# Mutating a minibinder against a TfoX N-terminal domain

The surface this binder covers is a patch of beta strands bordered by loops, on a TfoX N-terminal domain-containing protein from a Cytophagales bacterium. The strands offer tyrosines and a methionine, while the loops are rich in lysine and other polar side chains.

Target sequence: MAKDPSTIPPEKIALYQKLLATDDRLEMKGKKFRYTSLNGHMFTYLDPTGTLGIRMSKEDQKAFGEQYGSEPFIQYNSVMRDYVKVPAGLFEDTETLAPWLQKSYEHIASLKPKPTTKKKN

Starting binder, a helical design of 89 residues: GRKKKEKVEDILYDLIMYLPQLIGEYEDDKEITSALYEFLNIVRKILNSSSDFDVSDIIEIFRNPPFKNKYVKKVVKMYEKKLEEVFSQ

Predicted structure:
Amino acid sequence: MAKDPSTIPPEKIALYQKLLATDDRLEMKGKKFRYTSLNGHMFTYLDPTGTLGIRMSKEDQKAFGEQYGSEPFIQYNSVMRDYVKVPAGLFEDTETLAPWLQKSYEHIASLKPKPTTKKKN
Amino acid sequence: GRKKKEKVEDILYDLIMYLPQLIGEYEDDKEITSALYEFLNIVRKILNSSSDFDVSDIIEIFRNPPFKNKYVKKVVKMYEKKLEEVFSQ
């Protein structure tokens, strides 16, 4: 392709940064895709097309789906179970989306830490 | 049984969510990321055709991984151990 469609649209990066700024504990990682993780658990994922996924408890997935839709979040031709796909309109609404991210963080914080291969901290 | 199959699938879905983080951590290492993408593809095929695989089929795949890279083999082994625990219960 003459243009690289895997480059994350700058406006989506800006929305993602705005969302993550609502909580000082969050650090944006990645290059080709962007993500956050806690204790070896990835829980937000911004793909190269600018689509945002957020990992949630099963209860919150159900509640989110009832309000905003139940489309699967698909990466690498695989359904990312436990992730909700954030509709574009909601992604633009940081005030509405931030409480869902907060619940996601607390859910992930409750999980047993996983090993990571990079240096600690 | 049916409960074992569900536990096995839970483990495989957990792996699907874990591998992308590792791909991100090793993004500049093409040998590792190439193997991690292949591993992801294997797990995806198992989950998408779940009715075609019994638990012993799945465990055998993890016992004999097609990867040469030592790091990727360690990740496979970590999950193979989890699968063995379910199978032996």
């Amino acid at each position: 392709m003459a243009k690289d469609p895997s480059t994350i649209p700058p406006e989506k990066i800006a929305l993602y940064q705005k969302l993550l700024a609502t909580d000082d504990r969050l650090e944006m990682k990645g290059k080709k895709f962007r993500y956050t993780s806690l204790n070896g658990h990835m829980f937000t994922y911004l793909d190269p097309t600018g689509t945002l996924g957020i990992r949630m408890s099963k209860e919150d997935q159900k509640a989110f789906g009832e309000q905003y839709g139940s489309e699967p979040f698909i990466q690498y031709n695989s359904v990312m179970r436990d992730y909700v796909k954030v509709p574009a309109g909601l992604f633009e609404d940081t005030e509405t989306l931030a409480p869902w991210l907060q619940k996601s963080y607390e859910h992930i914080a409750s999980l047993k830490p996983k090993p990571t291969t990079k240096k600690k901290n | 049984g049916r409960k074992k199959k569900e536990k096995v699938e839970d483990i495989l879905y957990d792996l699907i969510m874990y591998l992308p983080q590792l791909i991100g951590e090793y993004e500049d290492d093409k040998e590792i990321t190439s193997a991690l993408y292949e591993f992801l593809n294997i797990v995806r095929k198992i989950l998408n055709s779940s009715s075609d695989f019994d638990v012993s089929d799945i465990i055998e795949i993890f016992r004999n991984p097609p990867f040469k890279n030592k790091y990727v083999k360690k990740v496979v082994k970590m999950y193979e151990k989890k699968l063995e625990e379910v199978f032996s219960q």

The binder lays helix 1 across this patch, with further contacts from the following loop and helices 2 and 4. Every complex here is a model, and every binding outcome is a prediction rather than a measurement. All mutations are in the binder, and each mutant is compared with the baseline, the best design up to that point.

## M17S and Y37L

M17, on helix 1, rests against the target's R55, D82 and Y83, while Y37, on helix 2, lies against its Y76. Replacing both is predicted to be harmless but no better, so the baseline stays.

S17 hydrogen-bonds to the backbone of the target's R81, and L37 still reaches Y76. Elsewhere, the binder's I23 settles against Y76, but its Q21 loses a hydrogen bond to the target's S37. Gains and losses may roughly cancel.

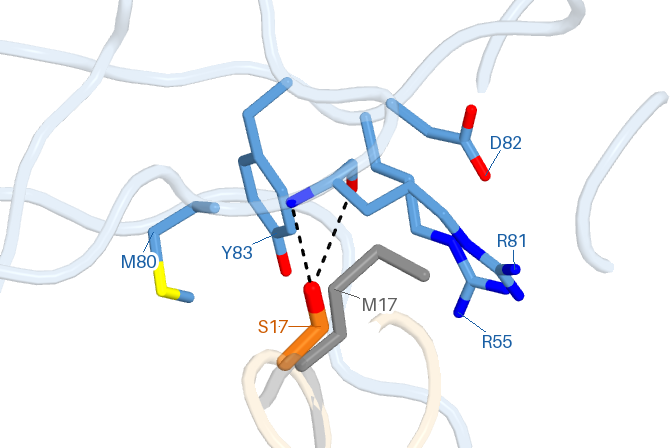
M17S near the target's R55, R81, D82 and Y83, with the old side chain gray, the new one orange and target residues blue. Here and below, any dashes link polar atoms that lie close in one sampled model; only those that persist from model to model count as bonds in the text.

## M17Y

Here a rigid aromatic ring replaces the flexible methionine beside the target's R55, D82 and Y83. Predicted affinity is far lower, and the model cannot place the binder reliably. Since serine is tolerated in the previous mutant, the likely trouble is too much bulk.

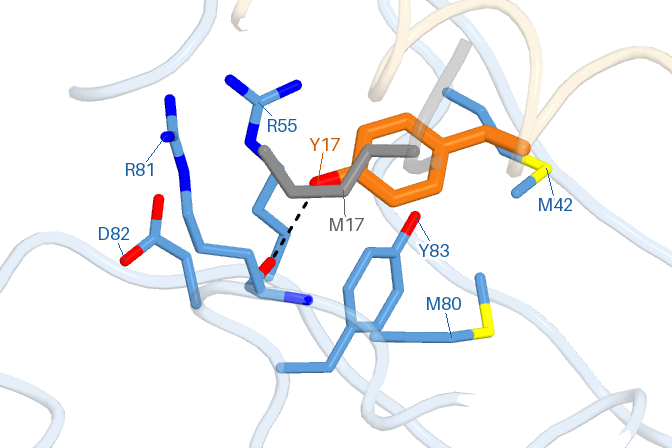
M17Y among the target's M42, R55, M80, R81, D82 and Y83.

## Y13V

Y13, on helix 1, leans on the target's R81. The switch to valine is predicted to be very harmful, leaving no dependable binding arrangement. An aromatic face pairs well with arginine's flat, charged end, and a short aliphatic side chain probably cannot stand in for it.

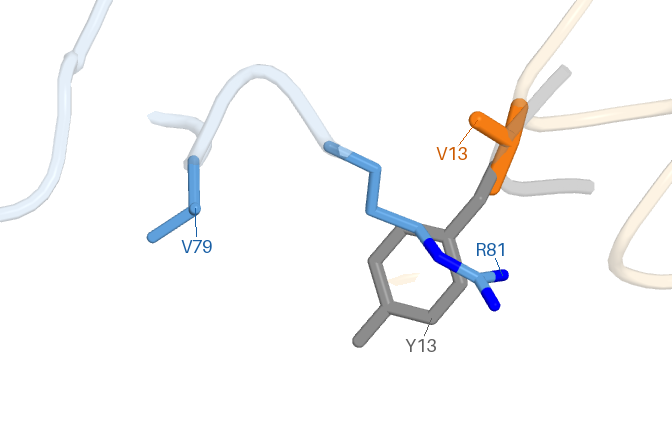
Y13V beside the target's V79 and R81.

## D10F and Y37F

D10, on helix 1, forms a salt bridge with the target's R81, and Y37 touches its Y76. With phenylalanine at both positions, the mutant comes out far behind in the prediction, its placement uncertain. Losing the salt bridge seems more disruptive than losing a hydroxyl, but neither mutation is tested alone.

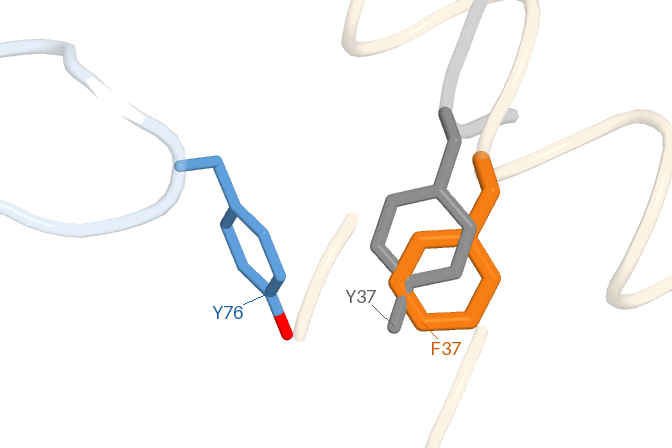
Y37F next to the target's Y76.

## Y13L

Leucine, larger than valine and better suited to a helix, now replaces the tyrosine that lies against the target's R81. Predicted affinity is much lower, and no convincing complex emerges. With both aliphatic replacements faring badly, R81 appears to want something tyrosine specifically offers, probably its ring.

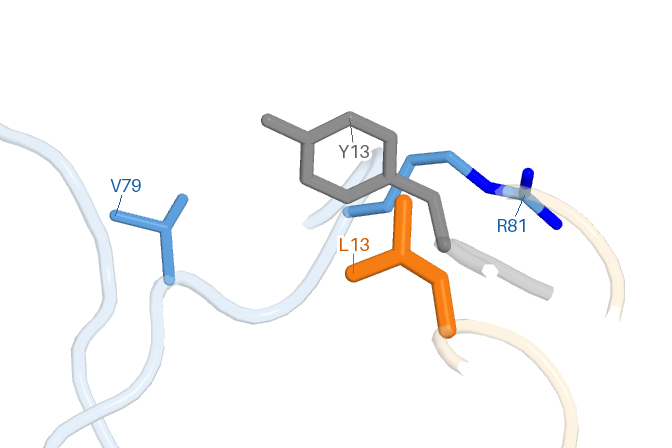
Y13L beside the target's V79 and R81.

## D14K and M17Y

D14, on helix 1, makes a salt bridge with the target's K114, and M17 contacts its R55, D82 and Y83. The pair of mutations is predicted to be severely harmful, with no trustworthy docked structure. Lysine facing lysine should repel, but M17Y is damaging enough alone that the cost of the charge reversal is unknown.

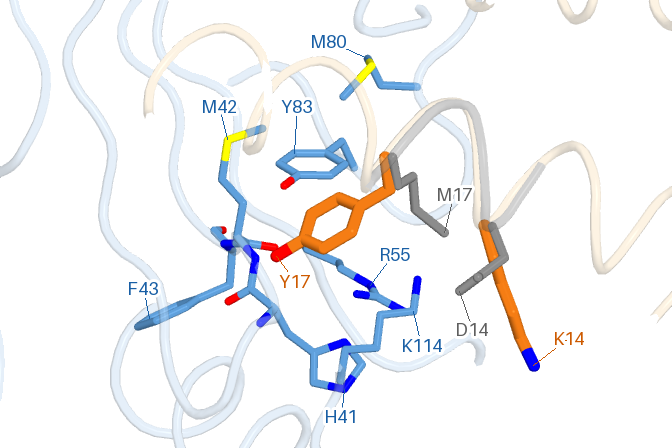
M17Y and D14K laid onto the baseline's pose, near the target's M42, R55, Y83 and K114.

## E27S and Y37M

E27, in the loop after helix 1, nestles against the target's K31 and K32 and hydrogen-bonds to their backbone. Y37 touches the target's Y76. This mutant lands far behind in the prediction, without a well-defined binding mode. Serine may be too short to hold the lysine loop, although methionine at 37 could share the blame.

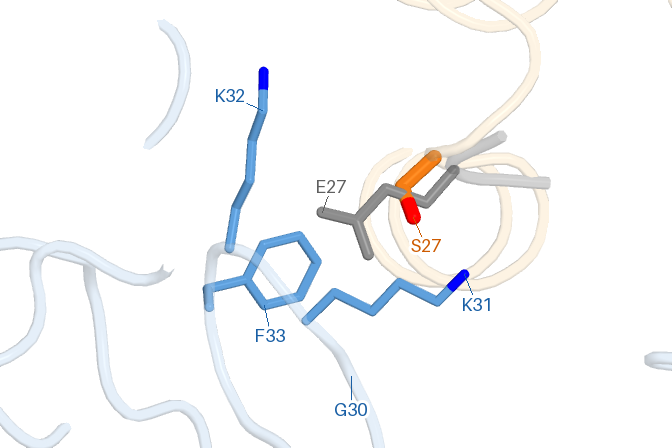
E27S by the target's G30, K31, K32 and F33.

## P20D and D28S

P20, on helix 1, sits against the target's M42, Y76 and M80, and loop residue D28 forms a salt bridge with its K31. Changing both gives far lower predicted affinity and an unreliable model of the complex. Either mutation could be responsible: one puts a charge in a greasy spot, and the other removes a charge pair.

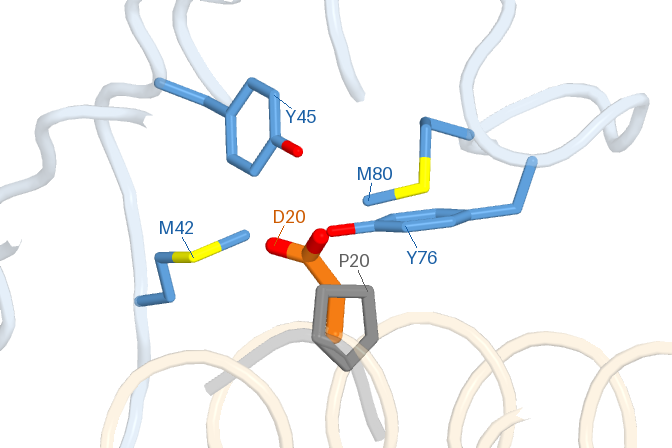
P20D laid onto the baseline's pose, among the target's M42, Y45, Y76 and M80.

## Q21R and I23M

Both positions are on helix 1. Q21 hydrogen-bonds to the target's S37 and to the backbone of G40 and M42, while I23 only grazes the target's F33 and Y76. Together the mutations are predicted to be very harmful, and the binder's position becomes uncertain. Arginine may fit poorly on this lysine-rich surface, though its effect cannot be separated from that of I23M.

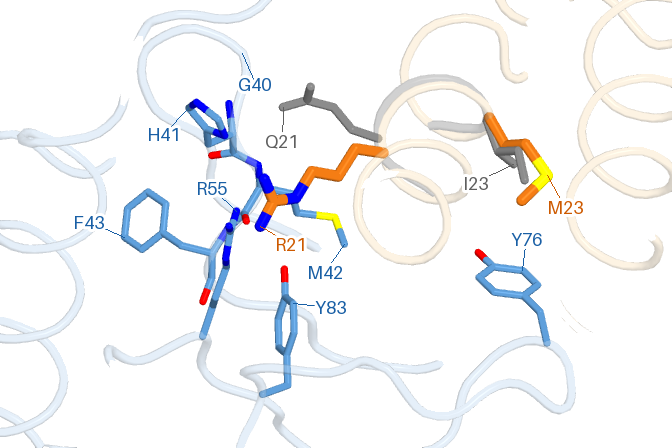
Q21R and I23M laid onto the baseline's pose, near the target's G40, M42, R55 and Y76.

## M17H and Y71Q

M17 lies against the target's R55, D82 and Y83, and Y71, on helix 4, touches its T117. The double mutant comes out plainly behind in the prediction.

H17 hydrogen-bonds to R55 and the backbone of R81 but gives up Y83, while Q71 makes no lasting contact. The binder's I16 and P20 also slip off the target's S78 and M80, respectively. The new hydrogen bonds apparently do not repay the lost packing.

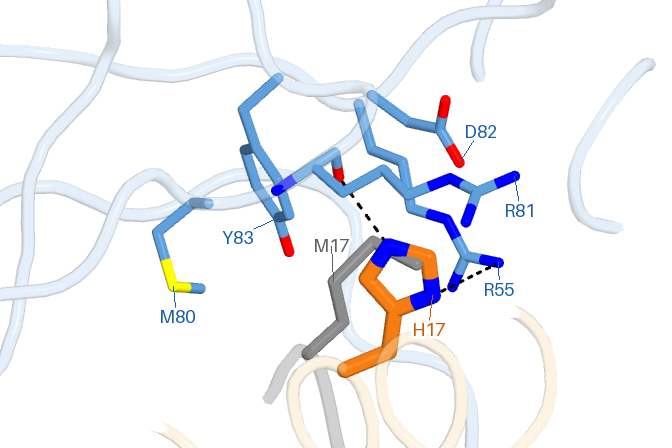
M17H near the target's R55, R81, D82 and Y83.

## D14M and Y26L

On helix 1, D14 pairs with the target's K114 and Y26 rests on its T117. Predicted affinity is far lower with the two aliphatic replacements, and the model finds no secure placement. Both original residues hold the target's C-terminal stretch, so the combined change may loosen that edge of the interface.

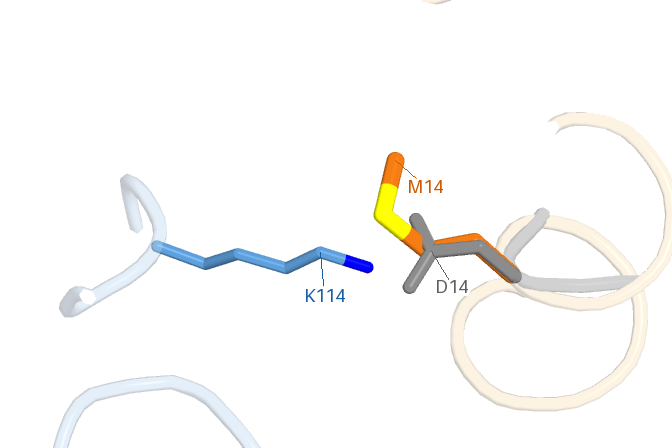
D14M laid onto the baseline's pose, beside the target's K114.

## Q21Y

This mutation exchanges the glutamine that hydrogen-bonds to the target's S37 and the backbone of G40 and M42 for a tyrosine. It is predicted to be very helpful, and the mutant becomes the baseline.

Y21 spreads over the target's S37, G40, M42 and T116. Nearby, the binder's G24 and E25 gain backbone hydrogen bonds to the target's Y35, and E25 forms a salt bridge with its K29. The broad ring probably fills this spot better than glutamine and helps seat the end of helix 1.

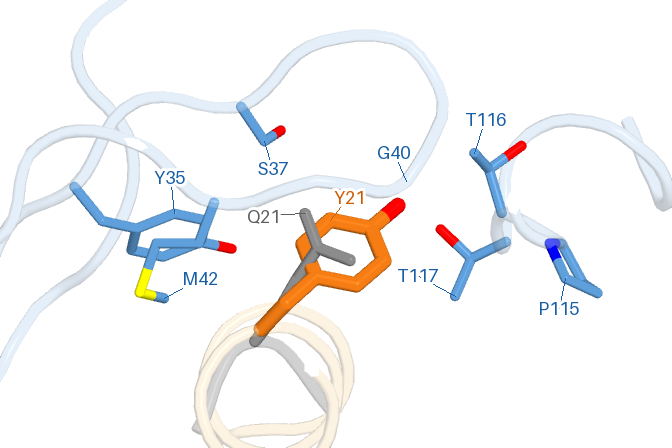
Q21Y among the target's Y35, S37, G40, M42 and T116.

## D10E and R44E

In the new baseline, D10 pairs with the target's R81, and R44, on helix 2, touches its N77. Glutamate at both positions is predicted to be harmless, with no real gain, and is not kept.

E10 preserves the salt bridge and E44 still touches N77. Position 10 seems to accept either acid, while the contact at 44 probably depends little on charge.

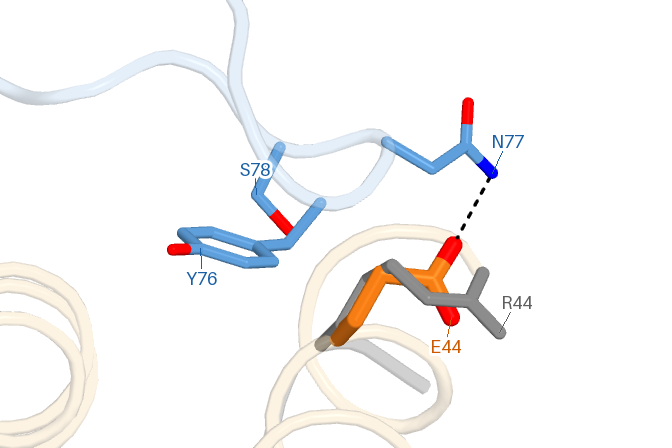
R44E next to the target's Y76, N77 and S78.

## D14I and E25F

D14 has its salt bridge to the target's K114. E25, late in helix 1, pairs with the target's K29 and hydrogen-bonds to its Y35 and T117. This mutant falls far behind in the prediction and has no reliable bound structure. Hydrophobic side chains cannot make those polar links, a likely explanation, though each mutation's share is unknown.

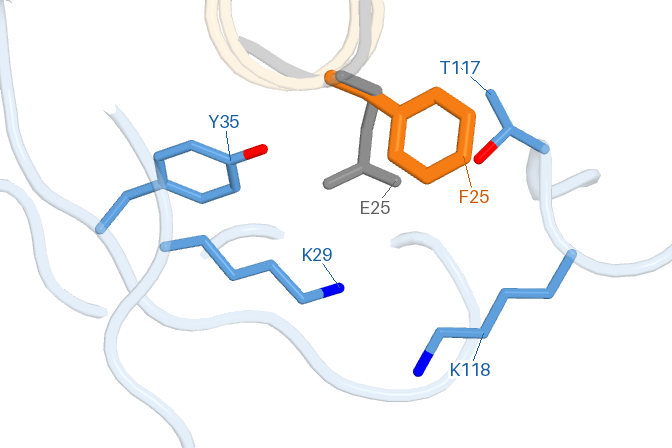
E25F laid onto the baseline's pose, near the target's K29, Y35, T117 and K118.

## L40I

L40, on helix 2, contacts the target's Y76. Predicted affinity is essentially unchanged with isoleucine, so leucine stays. I40 makes the same contact, suggesting that either shape supplies enough nonpolar surface for the ring.

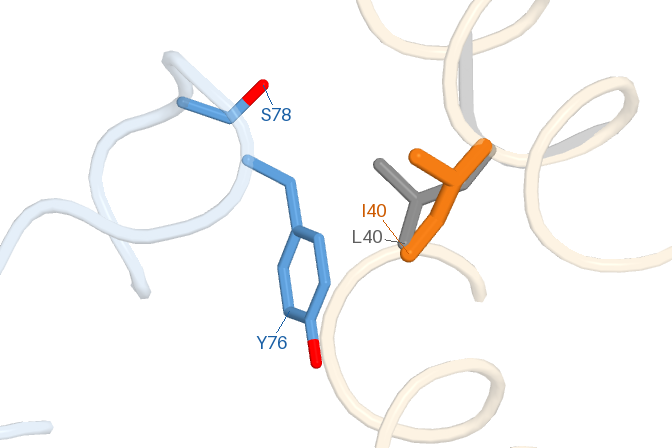
L40I beside the target's Y76 and S78.

## Y21T

Threonine replaces the tyrosine covering the target's S37, G40, M42 and T116. The change is predicted to be clearly harmful.

T21 touches G40 and hydrogen-bonds to the backbone of M42, but no longer covers S37 or T116. The binder's E25 also loses its hold on the target's T117 and its packing against Y35. This supports the idea that the ring both fills space and steadies its neighbors.

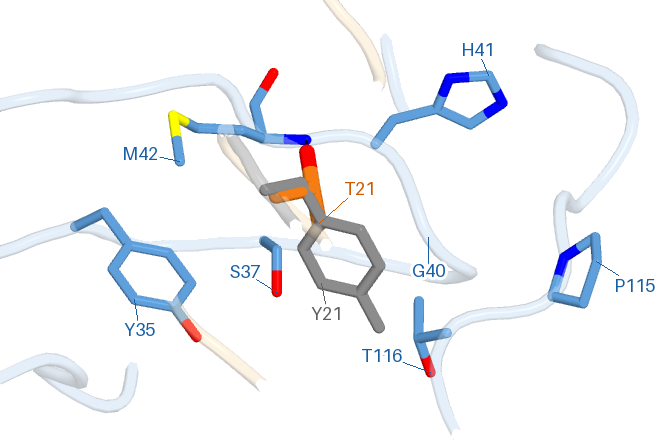
Y21T among the target's Y35, S37, G40, M42 and T116.

## P20A and Y37L

P20 meets the target's M42, Y76 and M80, and Y37 also lies against Y76. The mutant comes out clearly ahead in the prediction, and both mutations join Q21Y in the baseline.

A20 packs only on M80, while L37 keeps Y76. The binder's I23 shifts from the target's F33 to Y76, and its Y21 loses the target's T116. These contacts do not obviously explain the gain. Alanine may give a more regular helix than proline, or leucine may make room for I23, which also reaches Y76 in the earlier Y37L mutant. Neither mutation can be credited alone.

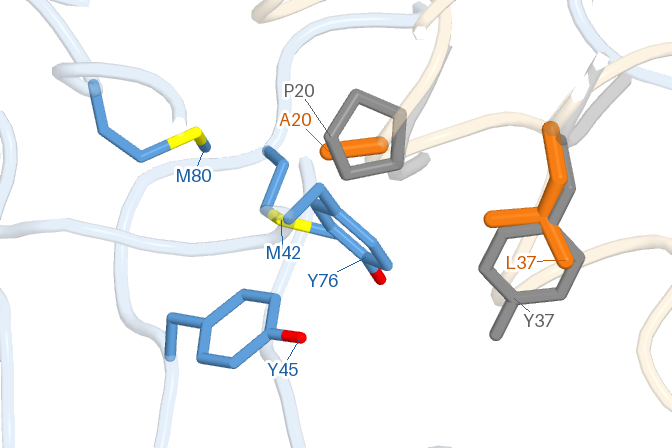
P20A and Y37L near the target's M42, Y45, Y76 and M80.

## Y21V and E27L

Y21 covers the target's S37, G40 and M42, while E27 grips the backbone of its K31 and K32. Predicted affinity is much lower for this mutant, which the model cannot dock with confidence. Valine probably underfills the site, as threonine seems to, and leucine's side chain cannot hydrogen-bond to the loop. Both may contribute.

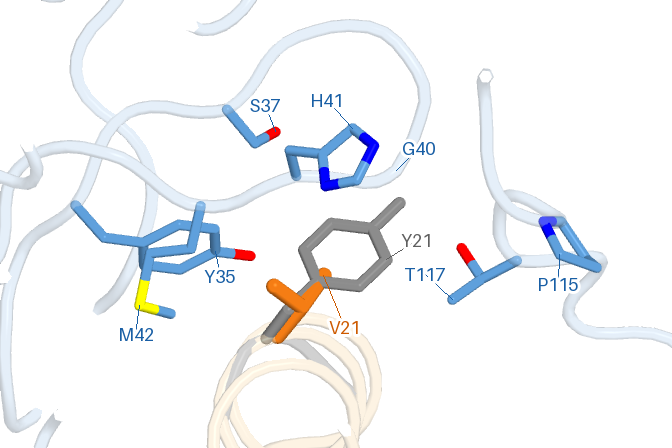
Y21V laid onto the baseline's pose, among the target's Y35, S37, G40 and M42.

## What this target wants

The best design carries P20A, Q21Y and Y37L. It comes out far ahead of the start in the prediction, with a confidently modeled interface.

Final binder: GRKKKEKVEDILYDLIMYLAYLIGEYEDDKEITSALLEFLNIVRKILNSSSDFDVSDIIEIFRNPPFKNKYVKKVVKMYEKKLEEVFSQ

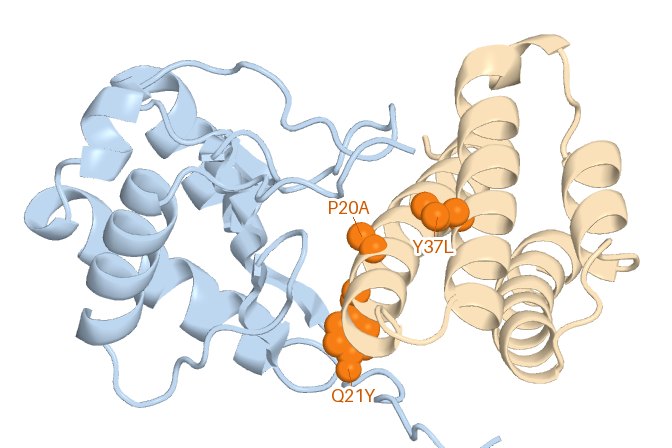
The whole final complex, with the target pale blue, the binder pale orange and the side chains changed from the start as orange spheres.

Helix 1 carries most of the interface, and the clearest evidence concerns two tyrosines. The predictions favor Y21 over the target's S37, G40 and M42, and Y13 against its R81. Smaller side chains fare worse at both. Position 17 suits methionine and tolerates serine alongside Y37L, but tyrosine there is one to avoid.

Around the target's M80 and Y76, the predictions favor modest nonpolar side chains: alanine at 20 together with leucine at 37, and leucine or isoleucine at 40. Position 44 appears indifferent to charge.

The target's basic loops seem to want acidic partners, with binder position 10 facing R81, 14 facing K114, 25 facing K29, and 27 and 28 at the K31 loop. Every mutant that removes one of these acids is predicted to bind far worse, though each also carries a second mutation. On that evidence, the predictions favor keeping the acids and avoiding neutral or positive replacements for them.